The target is a cyclic nucleotide-binding domain from Pseudomonadota, with the sequence: MALDDDIRILGTVGLFESFTPEQLRLLAFGAERLVLRAGRELFREGQSADCAYIIVTGTITLFHEGDEGRVTIRPVGPGAILGEMALIAQTTRLTGAVADVETEVIRISRSIFRRILEEYPEVAAALHAHISRNLVELIGQIEQVAPRLANRD

The starting binder is a nanobody of 120 residues, with the sequence: EVQLVESGGGVVQPGRSLRLSCAASGFTFSDYVMHWVRQAPGKGLEWIGNIYDNGTTHYNPSLKSLVTISRDDSTNTLYLQMNSLRAEDTAIYYCARGRQNSDFGLFDSWGKGTLVTVSS

A model of the two together, with the target as the first chain:
């Protein structure tokens, strides 16, 4: 898979809409490629999130642990992003995620994303203005959605 | 053109119930995760909850026992049922569309909101 394909996929992510191709290239260099075997659980509902995953090939099923067992929410395929909010804030996973088939993802950590923003203050300023209008309250509320985390900690 | 139009707001006495609607047009409503959000005067946005295309819901824990979100894909309508309303529930209530191909990310469309005033 060519780096140019990764840059194109990363360019579809809303948080990265202010990024230049050069900045997307830096994200791609800092990102990690992972291949998940079919059936691999990528994360569980309520788990702390410190990274986002973008699907390159394959399919991930999102699920919820219901009272009578696991409930499938929906499949997501190439181009989907899981945990976009985790790049900018302390968040938890609102759903579980499992690979349906062999699936390749790009993993971007919050630390890598933060370092890119530190290097490009103009992008950070634009993103911060966007976030501070609408997302700060929602990020805090996402943390509250997981009362099961209170049972563990 | 994507449009989300909230309705059903107004003045209501404390302790009563109210059902808000959000009429959606300009997109395939059944493909999207939908959210309710509110903003009290002088306060920031508060996420109420969401409903996935398969009907699965998540709620803000502070509101979980007081609200129910439902959808009717045949009429492209999102609903918010609120019970035991209190003065602190006075707010502008918005519906919002979640981004496609995401589990939970930035909202890509918002309605204009409907005002709910809880007053004696």
């Amino acid at each position: 898979m060519a780096l140019d394909d990764d840059i194109r996929i990363l360019g579809t992510v809303g948080l990265f809409e202010s990024f230049t191709p050069e900045q997307l290239r830096l994200l791609a260099f800092g990102a990690e490629r992972l291949v998940l075997r079919a059936g691999r659980e990528l994360f569980r509902e309520g788990q702390s999130a410190d990274c986002a995953y973008i699907i390159v090939t394959g399919t991930i099923t999102l699920f919820h642990e219901g009272d009578e067992g696991r409930v499938t929410i929906r499949p997501v395929g190439p181009g989907a992003i899981l945990g976009e909010m985790a790049l900018i804030a302390q968040t938890t996973r609102l759903t579980g995620a499992v690979a349906d088939v062999e699936t390749e993802v790009i993993r971007i950590s919050r630390s890598i994303f933060r370092r890119i923003l530190e290097e490009y203050p103009e992008v950070a300023a634009a993103l911060h203005a966007h976030i501070s209008r609408n997302l700060v309250e929602l990020i805090g509320q996402i943390e509250q959605v997981a009362p099961r985390l209170a049972n563990r900690d | 053109e994507v449009q989300l139009v909230e309705s059903g707001g107004g003045v209501v006495q404390p302790g009563r119930s109210l059902r808000l609607s959000c009429a959606a047009s300009g997109f395939t409503f059944s493909d999207y995760v939908m959210h309710w959000v509110r903003q009290a005067p002088g306060k920031g946005l508060e996420w109420i909850g969401n409903i996935y295309d398969n009907g699965t819901t998540h709620y803000n824990p502070s509101l979980k026992s007081l609200v129910t979100i439902s959808r009717d894909d045949s009429t492209n309508t999102l609903y918010l049922q609120m019970n035991s309303l209190r003065a602190e529930d006075t707010a502008i209530y918005y519906c919002a569309r979640g981004r496609q191909n995401s589990d939970f990310g930035l909202f890509d469309s918002w309605g204009k909101g409907t005002l709910v005033t809880v007053s004696s």

The target site combines strand residues, including His64, Ile73, Arg74 and Ile81, with loop residues such as Leu15, Leu94 and Thr95, and helical surfaces at Glu84, Met85 and around Leu138. Numbering is sequential along each chain and follows no antibody scheme. Edited positions belong to the binder and their contact partners to the target. Every structure and effect described here is computed, not measured. Each mutant is compared with the parent sequence, the best design up to that point, and its edits are kept only if it ranks higher.

The first mutant changes tyrosine 52 to phenylalanine and aspartate 53 to proline in CDR2, and aspartate 103 to glutamate in CDR3. The starting binder has no reliable placement from which to read contacts. These edits weaken predicted affinity. The mutant cannot be placed either, so the cause is unclear.

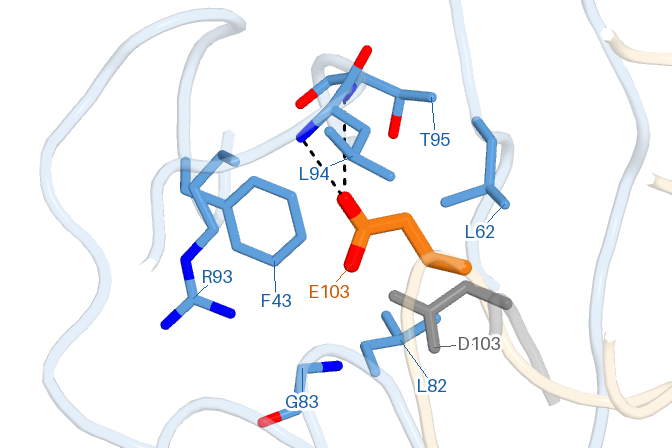
Aspartate 103 to glutamate near target Leu82, Gly83 and Arg93, with the old side chain gray, the new one orange and target residues blue. In every panel, a dashed line is a polar contact in that particular model; only those that persist from model to model count as bonds in the text.

Introduce aspartate 53 to glutamate, threonine 56 to methionine and histidine 58 to asparagine, all in CDR2, and the result is an improvement in predicted binding. A defined complex emerges: Glu53 forms a salt bridge with Arg74, Met56 rests on Ile73, and Asn58 hydrogen-bonds to His64 while touching Leu94. Longer side chains at 53 and 56 may reach the target strand more easily, although no edit is isolated. This mutant becomes the parent sequence.

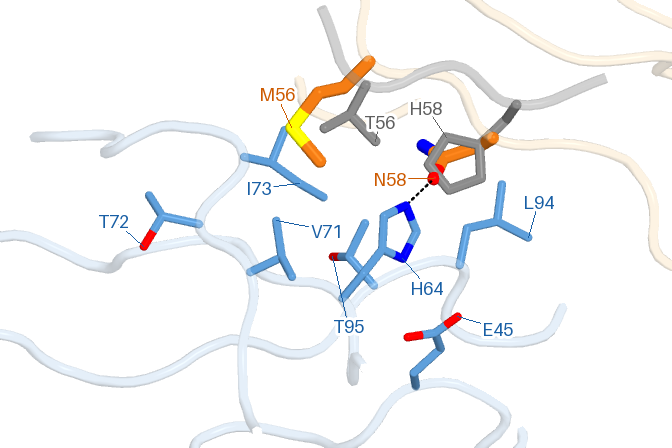
Histidine 58 to asparagine and threonine 56 to methionine, with target His64, Ile73 and Leu94.

Methionine 56 to valine is next combined with arginine 99 to threonine and aspartate 103 to isoleucine in CDR3. Met56 touches Ile73, Arg99 meets Gly14 and pairs with Glu17, and Asp103 lies against Leu82, hydrogen-bonding to the backbones of Ile81 and Gly83. Together, the edits appear to disfavor modelled binding strongly. No dependable arrangement remains, perhaps partly because an isoleucine side chain cannot hydrogen-bond.

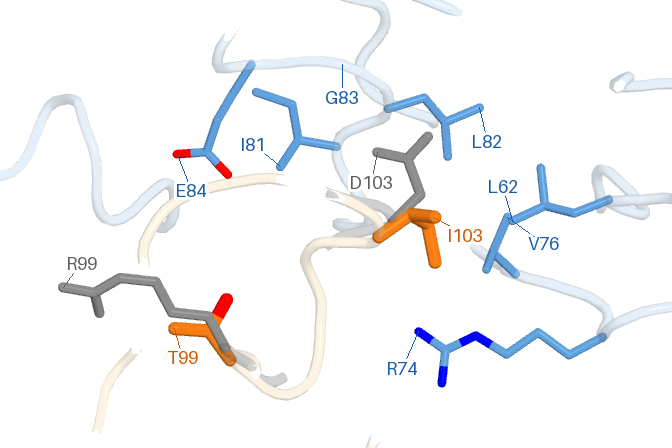
Aspartate 103 to isoleucine and arginine 99 to threonine, with target Ile81, Gly83 and Glu84.

Leucine 106 to aspartate alters a CDR3 residue that sits against Leu15 and Ile131. The binder is expected to hold the target less tightly. Asp106 lies near Glu84, the binder shifts, and its Asn101 loses a backbone bond to Ile81. Charge repulsion and lost hydrophobic contact are the likely causes.

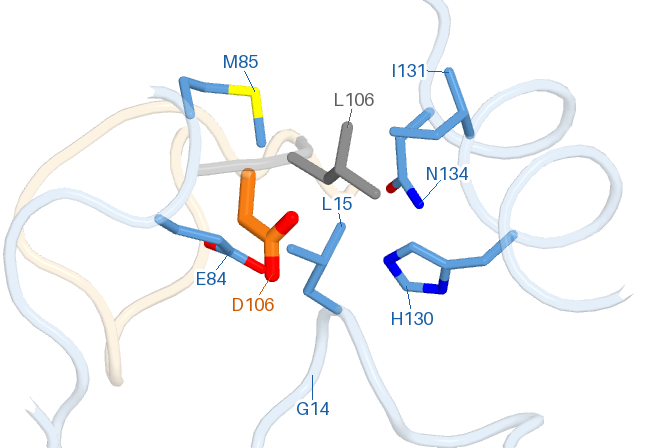
Leucine 106 to aspartate, with target Leu15, Glu84 and Ile131.

Another mutant carries tyrosine 52 to asparagine, asparagine 58 to serine and leucine 106 to isoleucine. Tyr52 leans on Ile73 and Arg74, Asn58 contacts His64 and Leu94, and Leu106 meets Leu15 and Ile131. The modelled binder now engages the target far less readily. Its position becomes uncertain, possibly reflecting loss of the aromatic ring.

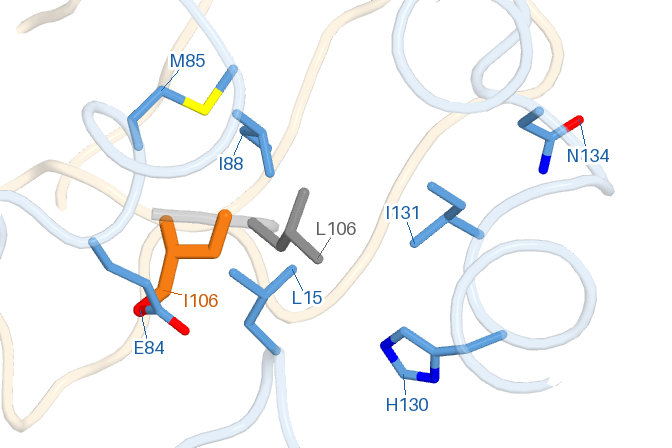
Leucine 106 to isoleucine, with target Leu15, Met85 and Ile131.

Tyrosine 52 to glycine, made alone, removes the side chain lying on Ile73 and Arg74. This weakens predicted affinity. The binder no longer settles convincingly, suggesting that the ring supports the interface or that glycine makes CDR2 too flexible.

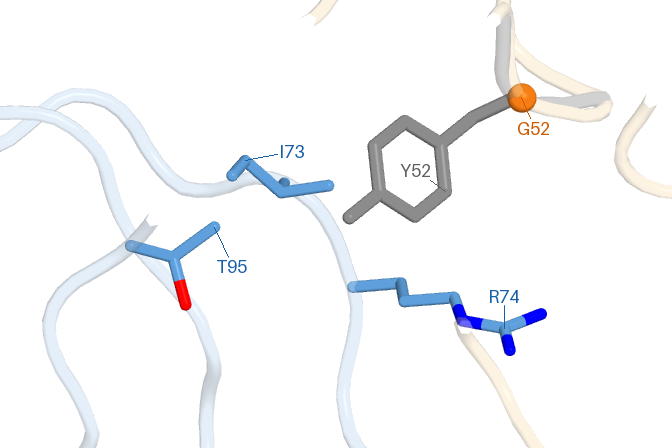
Tyrosine 52 to glycine, laid onto the parent's pose, with target Ile73, Arg74 and Thr95.

Methionine 56 to valine recurs with two CDR3 edits, serine 102 to phenylalanine and glycine 105 to leucine. Met56 contacts Ile73, Ser102 hydrogen-bonds to Glu84, and Gly105 grazes Glu84 and Met85. What follows is a steep decline in computed binding. No trustworthy complex forms, and bulky groups may not fit where CDR3 approaches the target.

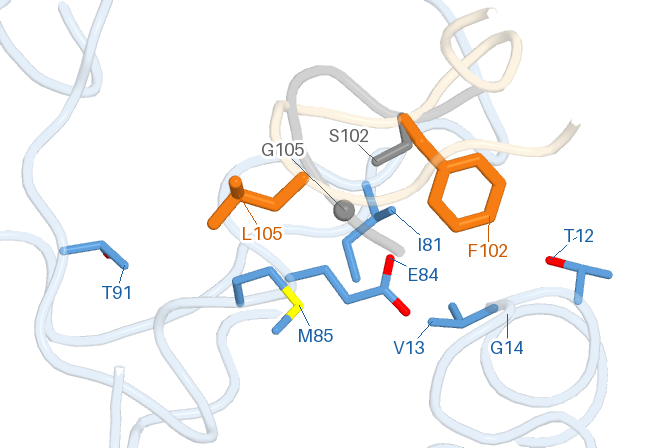
Serine 102 to phenylalanine and glycine 105 to leucine, with target Glu84 and Met85.

The next edits are asparagine 54 to tyrosine in CDR2, and asparagine 101 to aspartate and aspartate 103 to asparagine in CDR3. Asn54 bonds to the Ile73 backbone, Asn101 touches Ala80, and both Asn101 and Asp103 pair with the Ile81 backbone. As a set, they appear to disfavor predicted binding greatly. New contacts cannot be assigned, though crowding at 54 or lost charge at 103 could contribute.

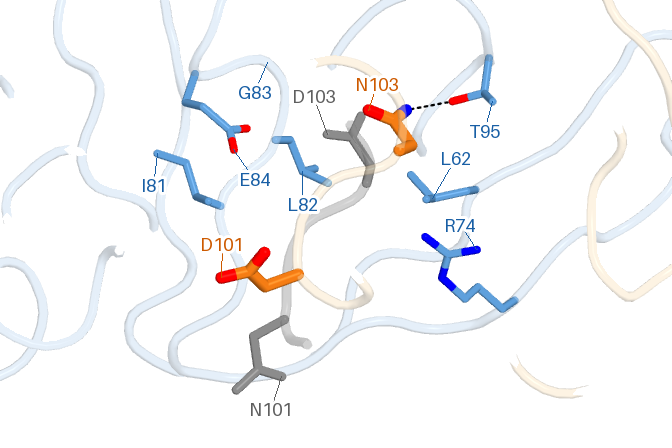
Aspartate 103 to asparagine and asparagine 101 to aspartate, with target Arg74, Ile81 and Gly83.

Tyrosine 52 to alanine and asparagine 54 to arginine, both at contacts with Ile73, accompany phenylalanine 104 to methionine in CDR3, where Phe104 touches Met85 and shares a backbone bond with Glu84. The predicted result is looser binding. The binder moves, bringing Ala52 to Leu94, Arg54 to His64 and Met104 among Gly83, Met85, Thr91 and Leu94. These contacts apparently fail to compensate for the original arrangement.

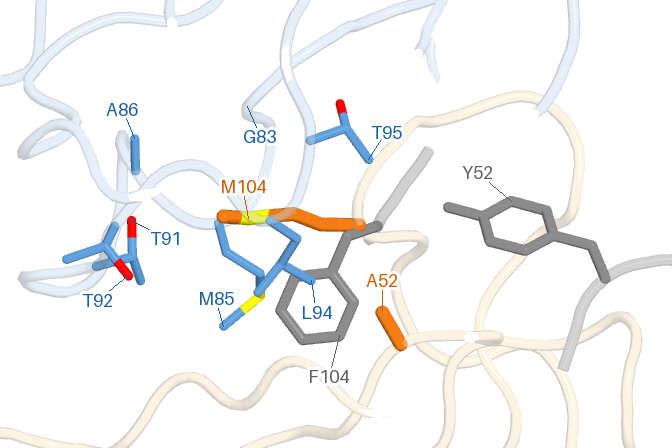
Phenylalanine 104 to methionine and tyrosine 52 to alanine, with target Met85, Thr91 and Leu94.

Asparagine 58 to serine, asparagine 101 to aspartate and leucine 106 to phenylalanine change the partners of His64 and Leu94, of Ala80 and Ile81, and of Leu15 and Ile131, respectively. The binder is now predicted to bind more readily, and all three edits enter the parent sequence. In a shifted pose, Ser58 hydrogen-bonds to the Leu94 backbone, Asp101 keeps the Ile81 bond, and Phe106 adds contact with Glu84. Binder Tyr52 also reaches Thr95. The shorter serine may let CDR2 settle against this target loop.

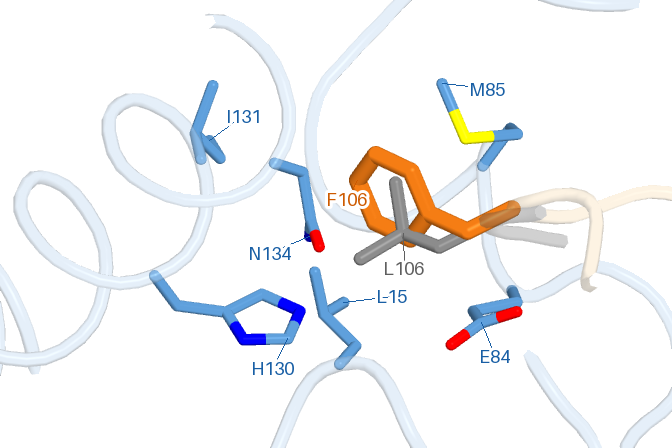
Leucine 106 to phenylalanine, with target Leu15, Glu84 and Ile131.

The following mutant takes tyrosine 52 to tryptophan, glutamate 53 to proline and phenylalanine 106 to leucine. Tyr52 touches Ile73 and Thr95, Glu53 pairs with Arg74, and Phe106 meets Leu15, Glu84 and Ile131. The combination sharply weakens predicted affinity and leaves the pose unresolved. Proline cannot form the salt bridge, and tryptophan may be too large.

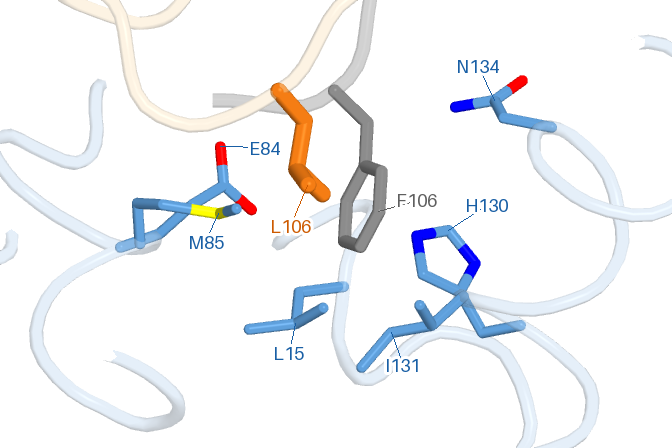
Phenylalanine 106 to leucine, with target Leu15, Met85 and Ile131.

Introduce phenylalanine 106 to leucine alone, at that same patch, and computed binding improves. Leu106 touches only Leu15, but binder Ser102 exchanges its bond to Arg74 for one to Glu84, Phe104 gains a backbone bond to Met85, and framework Tyr94 reaches Leu138. The smaller residue may seat CDR3 better, and it is carried forward. By implication, the earlier gain comes from Ser58, Asp101 or both, and the preceding loss from Trp52, Pro53 or both.

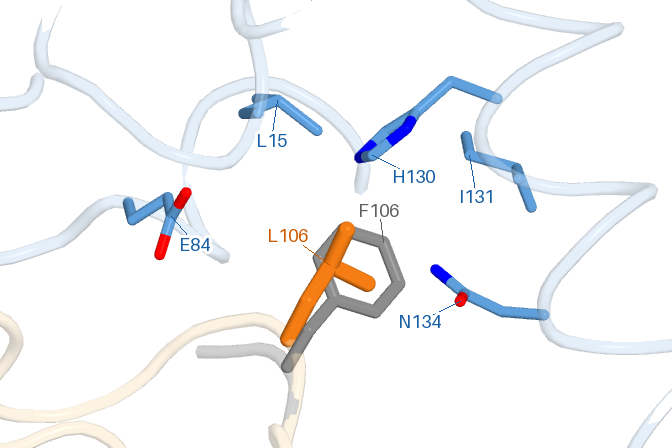
Phenylalanine 106 to leucine, with target Leu15, Glu84 and Asn134.

Glutamate 53 to aspartate and aspartate 101 to asparagine, at the partners of Arg74 and Ile81, join phenylalanine 107 to tyrosine, at a CDR3 position without persistent target contact. Jointly, they appear to disfavor modelled binding strongly. The salt bridge and Ile81 bond survive and Tyr107 brushes Asn134, while binder Ser58 loses its bond to Leu94. These modest differences hardly explain so large a drop.

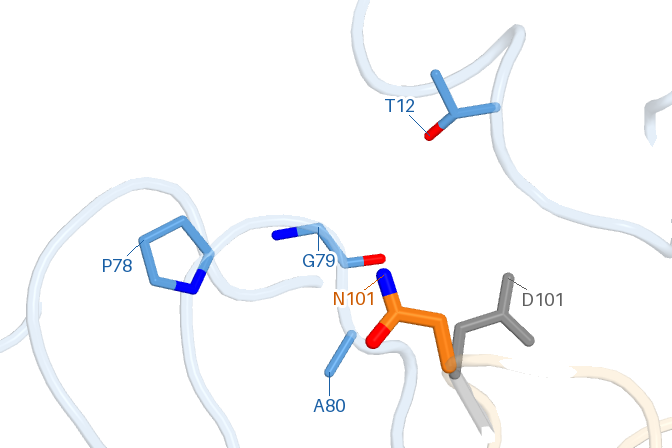
Aspartate 101 to asparagine, with target Thr12, Gly79 and Ala80.

Within CDR2, tyrosine 52 to phenylalanine comes with threonine 57 to leucine and serine 58 to valine. Tyr52 contacts Ile73 and Thr95, the Thr57 backbone bonds to His64, and Ser58 bonds to Leu94. The binder is expected to bind much less tightly, and it has no credible placement. Each edit removes a hydroxyl, so lost hydrogen bonding is a plausible cause.

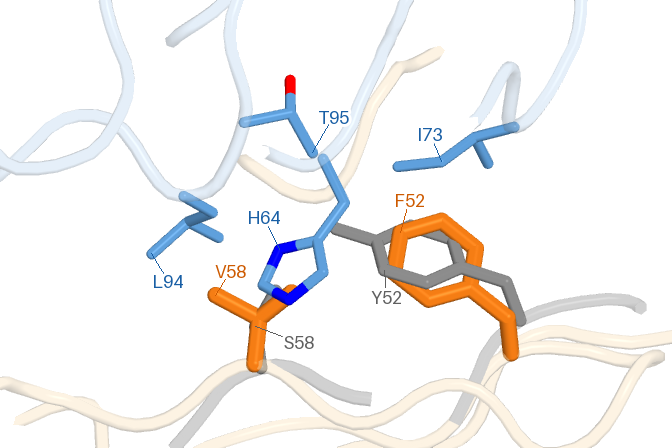
Tyrosine 52 to phenylalanine and serine 58 to valine, with target Ile73, Leu94 and Thr95.

Phenylalanine 107 to tyrosine is then made alone, at a residue with no lasting target partner. The modelled binder now binds far less readily. Tyr107 also lacks a stable contact, yet binder Ser102 trades Glu84 for Arg74 and Phe104 loses its backbone bond to Met85. The added hydroxyl probably acts indirectly, by disturbing the shape of CDR3.

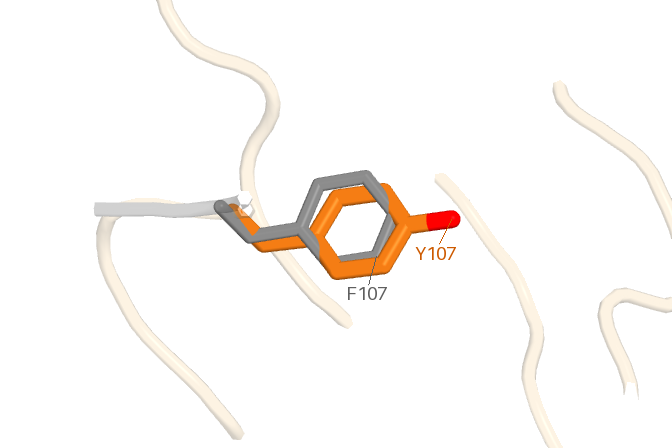
Phenylalanine 107 to tyrosine, with no target residue near enough to be drawn.

Tyrosine 52 to leucine, aspartate 101 to lysine and phenylalanine 104 to asparagine are made together. Tyr52 meets Ile73 and Thr95, Asp101 pairs with Ile81, and Phe104 nestles among Met85, Thr91 and Leu94. The edits greatly weaken predicted affinity. With no clear complex to inspect, either lost ring or the reversed charge could be responsible.

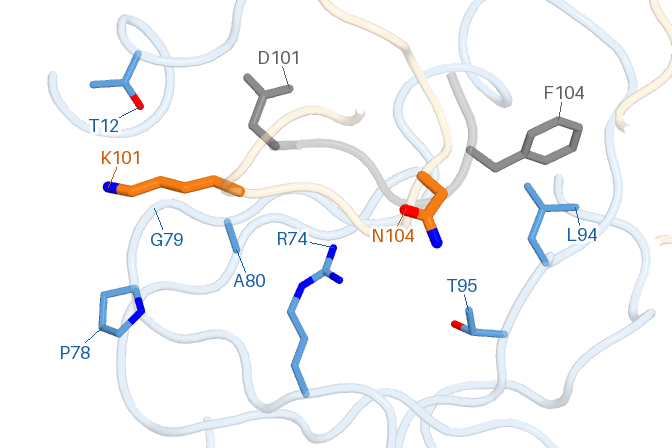
Phenylalanine 104 to asparagine and aspartate 101 to lysine, with target Arg74, Ala80 and Leu94.

Introduce glutamate 53 to aspartate, asparagine 54 to isoleucine and threonine 57 to histidine, at residues bonded to Arg74, Ile73 and His64 respectively, and the result is a large decline in predicted binding. The docking becomes unreliable, perhaps because CDR2 loses its polar hold on the target strands.

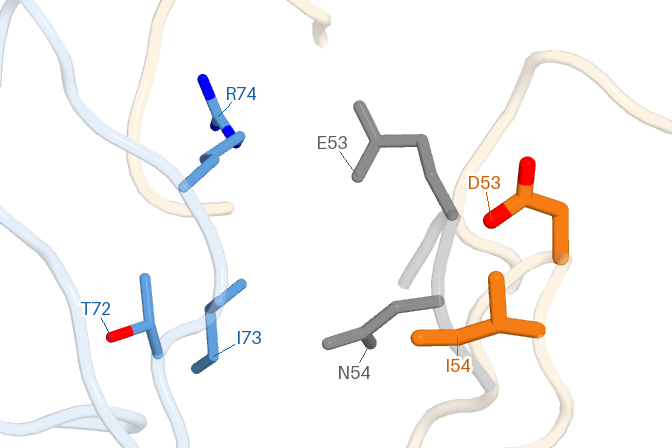
Asparagine 54 to isoleucine and glutamate 53 to aspartate, with target Thr72, Ile73 and Arg74.

The best design overall is the mutant that restores Leu106 alone, with the sequence: EVQLVESGGGVVQPGRSLRLSCAASGFTFSDYVMHWVRQAPGKGLEWIGNIYENGMTSYNPSLKSLVTISRDDSTNTLYLQMNSLRAEDTAIYYCARGRQDSDFGLFDSWGKGTLVTVSS

It differs from the start by Glu53, Met56, Ser58 and Asp101 and ranks far higher in predicted binding, although its interface is modelled with only moderate confidence.

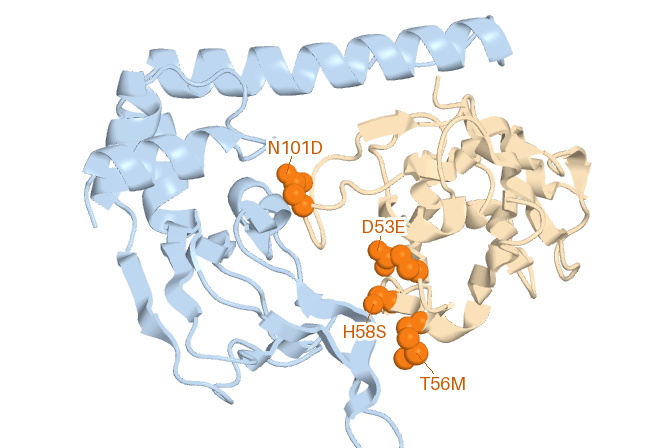
The whole final complex, with the target pale blue, the binder pale orange and side chains that differ from the start as orange spheres.

The predictions favor a binder whose CDR3 backbone, at positions 101, 103 and 104, pairs with target Ile81, Glu84 and Met85. The preferred loop has Arg99 and a small polar Ser102 facing Glu84, Asp103 bonded to Gly83, an aromatic Phe104 against Met85, Thr91 and Leu94, and an aliphatic Leu106 on Leu15. In CDR2 they favor Tyr52 and a long hydrophobic Met56 on Ile73, an acidic Glu53 opposite Arg74, and compact polar residues at 54 and 58 that bond to the target backbone. Hydrophobic framework residues complete the interface at target Leu94, Leu138 and Ile142. Most of these preferences rest on combined edits and remain tentative. The clearest things to avoid, each tested alone, are glycine at binder position 52, aspartate or phenylalanine in place of Leu106, and tyrosine in place of Phe107, a residue that matters even without a stable contact of its own.